# Design review: a nanobody against a Flavobacterium CheY-like protein

The target is a CheY chemotaxis protein or CheY-like receiver (REC) domain from Flavobacterium, possibly one domain of a larger protein.

Target sequence: MKDPKLLFYLDDDRDDLTFFKDAAAQLGHLVTTYTNAPDLMLDLNLAAEKPHAIFLDVHMPLVNGEEILAVLKQSNDWKNIPVVMISGAYPKKLVKQYTDSGADYLMKKRSTMPDLKTAIDEALQSLPMTSV

Starting nanobody, numbered sequentially along the chain: EVQLVESGGGLVQAGGFLRLSCELRGSGFGTLLSAWFRQAPGKEREFVAGMFLSGFYAEFVKGRFTISRDNAKSTVYLQMSSLKPEDTAIYFCARLLIDISDPSNSANFYWGRGTQVTVSS

Computed backbone of the complex, before any changes:
């Protein structure tokens, strides 16, 4: 285990939260999971330690990932935290919307442990906070 | 200076209706996110409903509650219907606010003091 990171993951599917947390833990990372955006943002407001990255599930019922992303990028306290979007599919319009809204990485949802671990590792390696 | 004032709680029978209100008192703030949380005796606080531009809800709500806003009154509402005894709790409004006159753009959560909802069987 090298270079442990603190990650926040928002998804209203509890099985997906558990699956992601287990995969990240096998990579040596700590994950705080959230089923709703207000709890995530409350922790961002109160926490002494900011996460290294925030992972957002695009297809959460009743929540638009663009709205969450816009709020995160408006605050001077949060706008520099890398944001990784997670989706089962990326039609070209969605890719443009998230990229234009400031998403730092677009990750495809994975259904096996080896694929998920690889996807998380690739996302983290692509983020701008890997130096120094 | 900033104050969130909840109102609209009370005693209601199962199957009944209530509308909770959360008024922002203070000027010069934009609301980035509004949320309702609740806390029943002996339980941890839990998320009920939230709103960026559109509303979103905890799974247990199952279409019974609707969050809405009236920007002219700086007020967020929770319309509650088909109330059940297990909805009995103190309901708290939380709003993530940004000072629109301050270019530093720090966002902070503010909380109301809560309003009691009691649903009798």
């Amino acid at each position: 285990m090298k270079d442990p990171k603190l990650l926040f993951y928002l998804d209203d599917d509890r099985d997906d939260l558990t699956f992601f947390k287990d995969a990240a833990a096998q990579l040596g990372h700590l994950v705080t999971t959230y089923t709703n955006a207000p709890d995530l943002m409350l922790d961002l407001n109160l926490a002494a330690e900011k996460p290294h990255a925030i992972f957002l599930d695009v297809h959460m019922p009743l929540v638009n990932g663009e709205e969450i992303l816009a709020v995160l990028k408006q605050s001077n306290d949060w706008k520099n935290i890398p944001v990784v979007m997670i989706s089962g599919a990326y039609p070209k319009k969605l890719v443009k919307q998230y990229t234009d809204s400031g998403a730092d990485y677009l990750m495809k949802k994975r259904s096996t442990m080896p694929d998920l671990k690889t996807a998380i590792d690739e996302a983290l390696q692509s983020l701008p906070m890997t130096s120094v | 200076e900033v104050q969130l004032v909840e109102s609209g709680g009370g005693l209601v029978q199962a199957g009944g209706f209530l509308r909770l209100s959360c008024e922002l008192r203070g000027s010069g703030f934009g609301t980035l996110l509004s949320a309702w949380f609740r806390q029943a005796p002996g339980k941890e606080r839990e998320f009920v409903a939230g709103m960026f531009l559109s509303g979103f809800y905890a799974e247990f709500v199952k279409g019974r509650f609707t969050i809405s806003r009236d920007n002219a009154k700086s007020t967020v509402y929770l319309q509650m219907s088909s109330l059940k005894p297990e909805d009995t709790a103190i309901y708290f409004c939380a709003r993530l606010l940004i000072d629109i006159s301050d270019p530093s753009n720090s966002a902070n959560f503010y909380w109301g003091r809560g309003t009691q909802v009691t649903v009798s069987s």

All structures and outcomes here come from computational prediction, and no binding has been measured.

## Step 1: Gly55Phe

Gly55, in the binder's CDR2, only grazes target Leu62. With phenylalanine here, predicted binding is greatly reduced, and the starting design remains the running best. The variant has no reliably modelled complex. The loop may need glycine's backbone freedom, or may lack room for a ring.

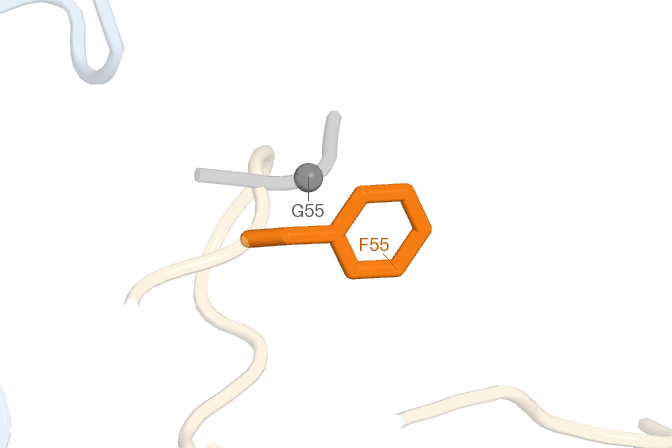
Gly55Phe, with the old side chain in gray and the new in orange; target residues, blue in close-ups, are too distant to appear here. Throughout, dashed lines are the polar contacts of just the one model drawn; a bond that most other predictions lack is treated as absent in the text.

## Step 2: Ala35Met

Ala35 in CDR1 rests its methyl group against target Pro38. The substitution is predicted to be severely damaging and is dropped. No dependable pose emerges, plausibly because the space beside the proline cannot hold a long side chain.

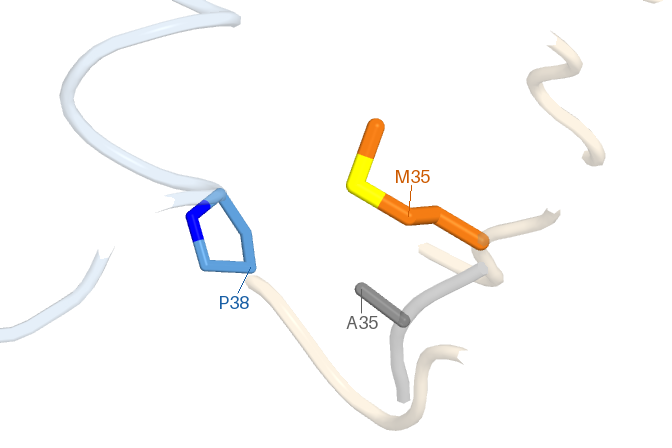
Ala35Met beside target Pro38.

## Step 3: Leu33Val

Leu33 in CDR1 also lies against target Pro38. The valine variant is expected to be a much weaker binder than the running best, so leucine stays. Its placement on the target is uncertain, but the shorter valine may fail to reach the surface that leucine covers.

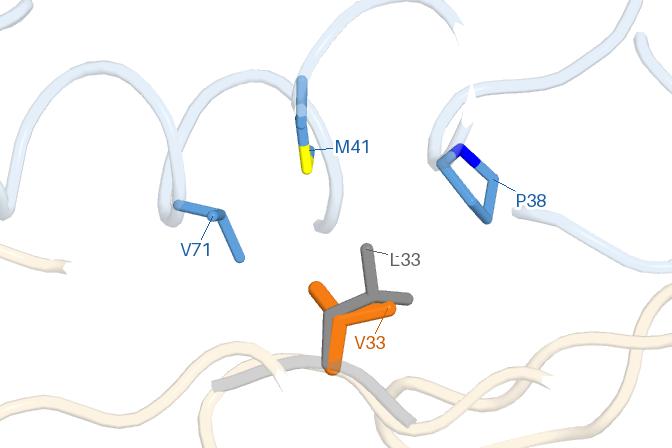
Leu33Val with target Pro38, Met41 and Val71.

## Step 4: Leu32Ile

Leu32 in CDR1 makes a hydrophobic contact with target Val71. Predicted affinity is far lower with isoleucine, and the running best stands. No new contacts can be assigned with confidence. Since the two residues are isomers, the likely issue is shape: isoleucine branches closer to the backbone.

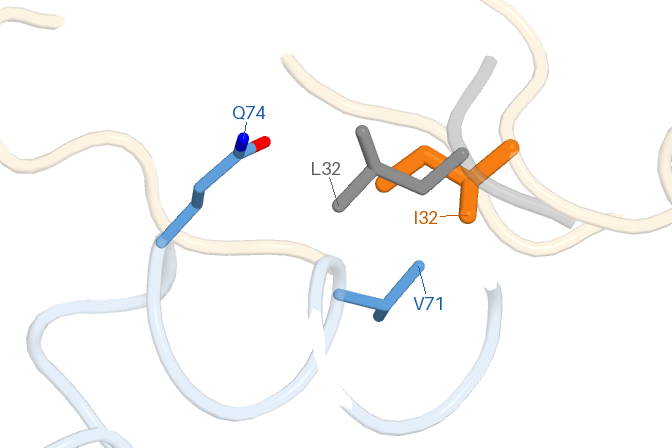
Leu32Ile with target Val71 and Gln74.

## Step 5: Phe109Val

Phe109 in CDR3 spreads across Met41, Leu42 and Asn45 on a target helix. Valine sharply reduces predicted binding and is not kept. The model finds no convincing arrangement, perhaps because a small aliphatic group cannot replace the ring's broad face on this largely nonpolar patch.

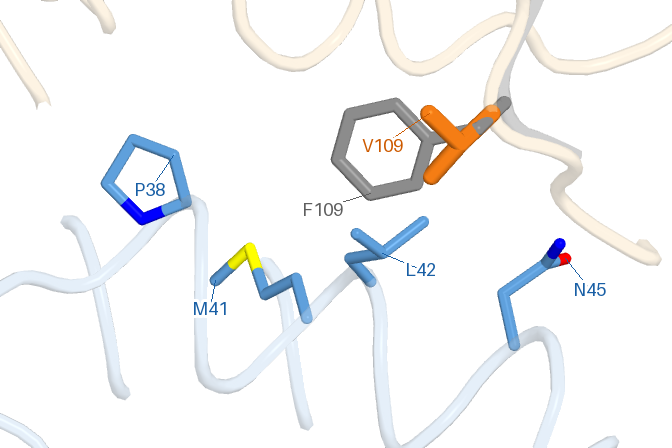
Phe109Val with target Pro38, Met41, Leu42 and Asn45.

## Step 6: Ser104Asn

Ser104 in CDR3 hydrogen-bonds through its backbone to Asn76 in a target loop. Asparagine is predicted to be tolerated, with no clear gain, so the running best keeps serine. Asn104 retains that bond and adds one between the two backbones. Both use the binder's main chain, which may explain why the side chain matters little.

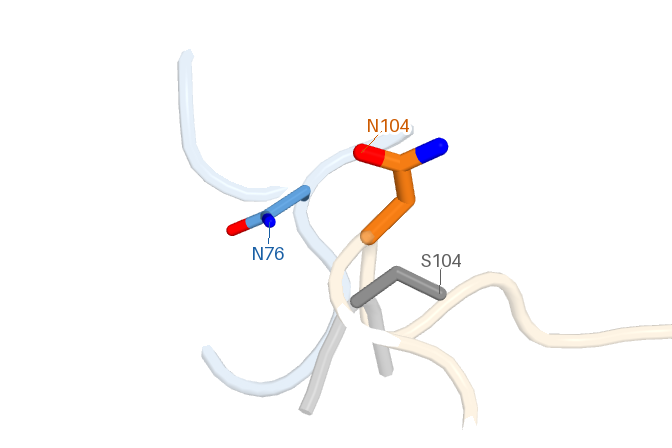
Ser104Asn beside target Asn76.

## Step 7: Phe109Met

Methionine replaces the CDR3 ring that covers target Met41, Leu42 and Asn45. The result is expected to be a far weaker binder, and Phe109 stays. There is no trustworthy pose to inspect. Taken with valine, this suggests that hydrophobicity alone is insufficient and that the ring's flat, rigid shape matters.

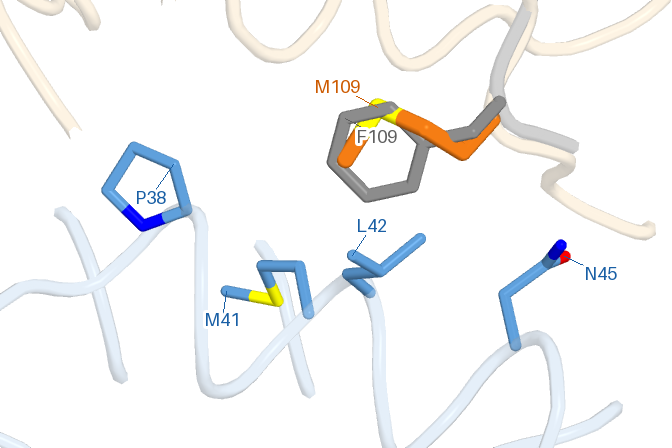
Phe109Met with target Pro38, Met41, Leu42 and Asn45.

## Step 8: Asn108Asp

Asn108 in CDR3 makes only marginal contact with target Asn45. Predicted binding is essentially unchanged with aspartate, which is not carried forward. Asp108 forms a hydrogen bond to target Asn45, but the cost of partly removing water from a charged group may cancel the benefit.

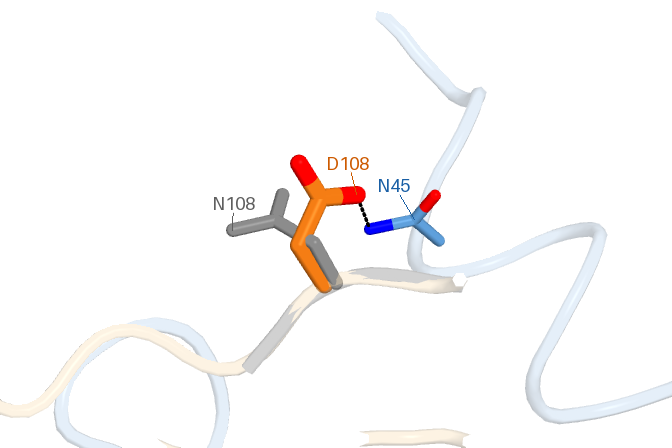
Asn108Asp beside target Asn45.

## Step 9: Leu32Arg

Arginine takes the place of the CDR1 leucine that touches target Val71. Predicted affinity is much lower, leaving the running best as it is. The complex is too uncertain to interpret, though a long, charged side chain is probably a poor match for a nonpolar contact that also disfavors isoleucine.

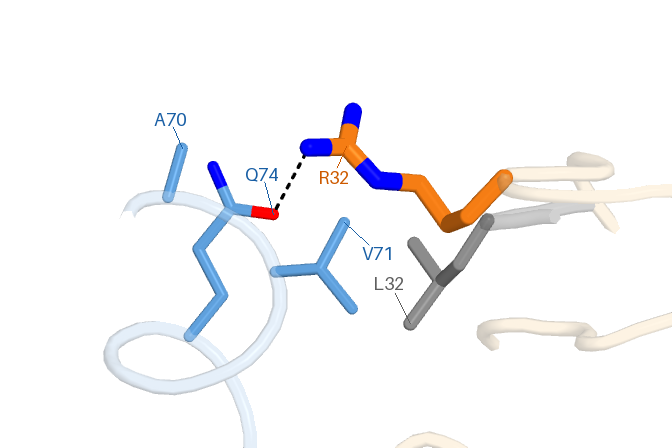
Leu32Arg with target Ala70, Val71 and Gln74.

## Step 10: Phe56Tyr

Phe56 in CDR2 sits against target Pro38, Leu62 and Val63. Adding a hydroxyl is predicted to be highly damaging, so phenylalanine is retained. The variant cannot be placed reliably. The hydroxyl may crowd these nonpolar neighbors or become buried without a hydrogen-bond partner.

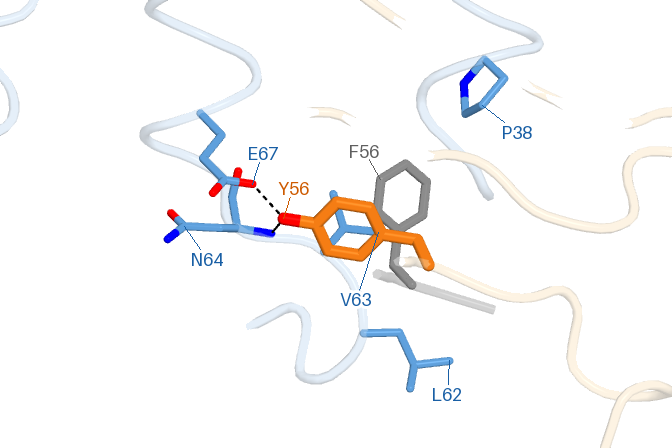
Phe56Tyr with target Pro38, Leu62, Val63, Asn64 and Glu67.

## Step 11: Ser106Phe

Ser106 in CDR3 just brushes target Asp77. Predicted binding is greatly reduced with phenylalanine, and the substitution is discarded. No well-defined complex results. A bulky hydrophobic ring probably suits neither the nearby carboxylate nor the shape of the binder's loop.

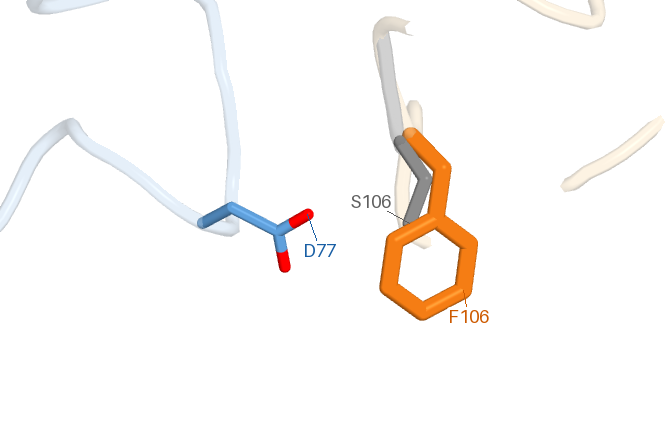
Ser106Phe beside target Asp77.

## Step 12: Phe52Arg

Phe52 in CDR2 bridges two target helices, touching Ala37 and Met41 on one and Glu67, Ile68 and Val71 on the other. The arginine variant is expected to be a much weaker binder and is set aside. Its binding mode is unresolved. Arginine could in principle pair with target Glu67, but losing the ring and putting a charge among hydrophobic residues likely costs more.

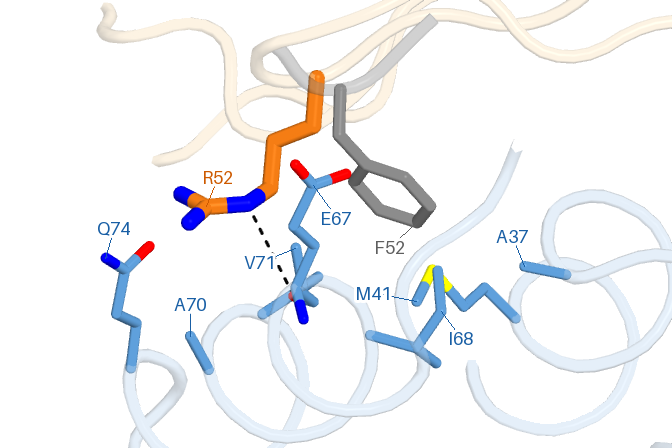
Phe52Arg with target Ala37, Met41, Glu67, Ile68, Ala70, Val71 and Gln74.

## Step 13: Leu32Phe

Phenylalanine offers a larger hydrophobic surface where binder Leu32 meets target Val71. Predicted affinity is far lower, so leucine remains. Again the model settles on no credible pose. With isoleucine, arginine and phenylalanine all disfavored, the position appears to depend on leucine's particular size and branching.

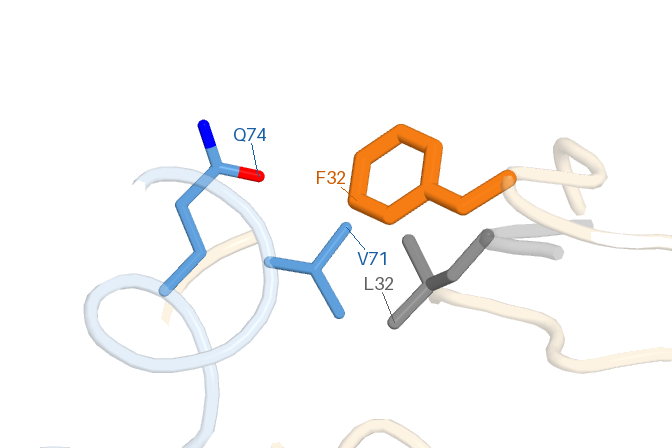
Leu32Phe with target Val71 and Gln74.

## Step 14: Gly30Arg

Gly30 in CDR1 has no consistent contact with the target. Predicted binding is improved with arginine, and this variant becomes the running best. Arg30 hydrogen-bonds to target Gln74. Its length probably lets it reach a polar partner at the edge of the interface without disturbing the hydrophobic center.

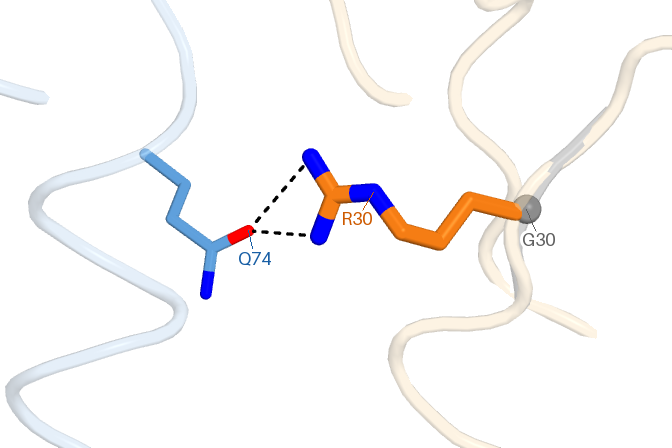
Gly30Arg beside target Gln74.

## Step 15: Asn105Gly

In the running best, which now carries Arg30, CDR3 Asn105 hydrogen-bonds to the backbone of target Gln74 and shares a backbone-to-backbone bond with target Asn76. Glycine is predicted to be advantageous and is carried forward.

Gly105 keeps the bond to target Asn76 and loses the one to Gln74. Elsewhere, binder Leu32 gains contact with target Gln74, while binder Ala107 loses contact with target Trp78. This exchange does not by itself explain the gain, though glycine's flexibility may let CDR3 settle with less strain.

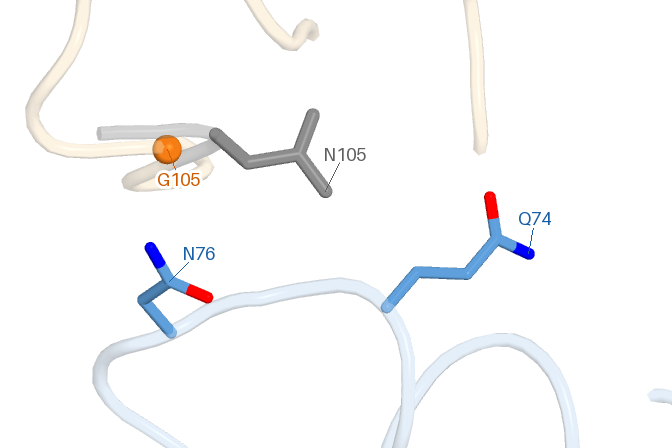
Asn105Gly with target Gln74 and Asn76.

## The final design and what the target favors

The overall best design is Gly30Arg + Asn105Gly. Its predicted affinity is far higher than that of the starting nanobody, and its interface is modelled with moderate confidence.

Final sequence: EVQLVESGGGLVQAGGFLRLSCELRGSGFRTLLSAWFRQAPGKEREFVAGMFLSGFYAEFVKGRFTISRDNAKSTVYLQMSSLKPEDTAIYFCARLLIDISDPSGSANFYWGRGTQVTVSS

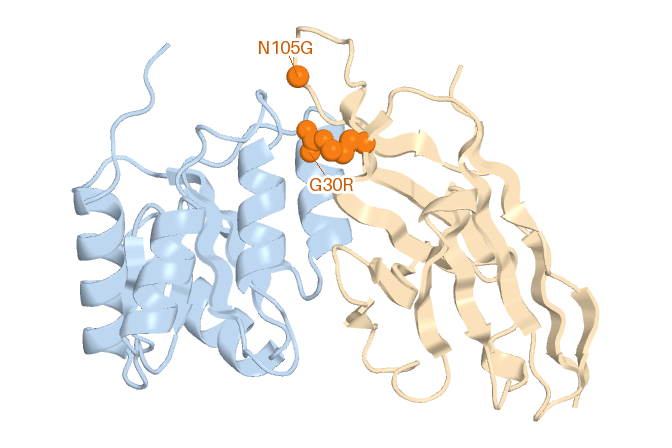
The whole final complex, with the target in pale blue, the binder in pale orange and the substituted positions, Gly30Arg + Asn105Gly, as orange spheres.

The predictions favor a closely fitted hydrophobic center over target Pro38, Met41, Leu42 and Val71. On the binder, that means phenylalanine at 52, 56 and 109, leucine at 32 and 33, and a small alanine at 35. Framework Phe37, Phe47 and Trp111 also cover this surface, and binder Leu96 meets target Trp78, but these positions are untested.

The modelled gains lie at the polar rim. They favor arginine at binder position 30, reaching target Gln74, and glycine at 105, within a CDR3 stretch whose backbone bonds to target Asn76. Binder positions 104 and 108 accept the similar polar residues tried, although an extra hydrogen bond there brings no clear predicted benefit.

The predictions argue against added bulk at binder positions 35, 55 and 106, against arginine at 32 or 52, and against even conservative substitutions in the center, such as Leu32Ile or Phe56Tyr.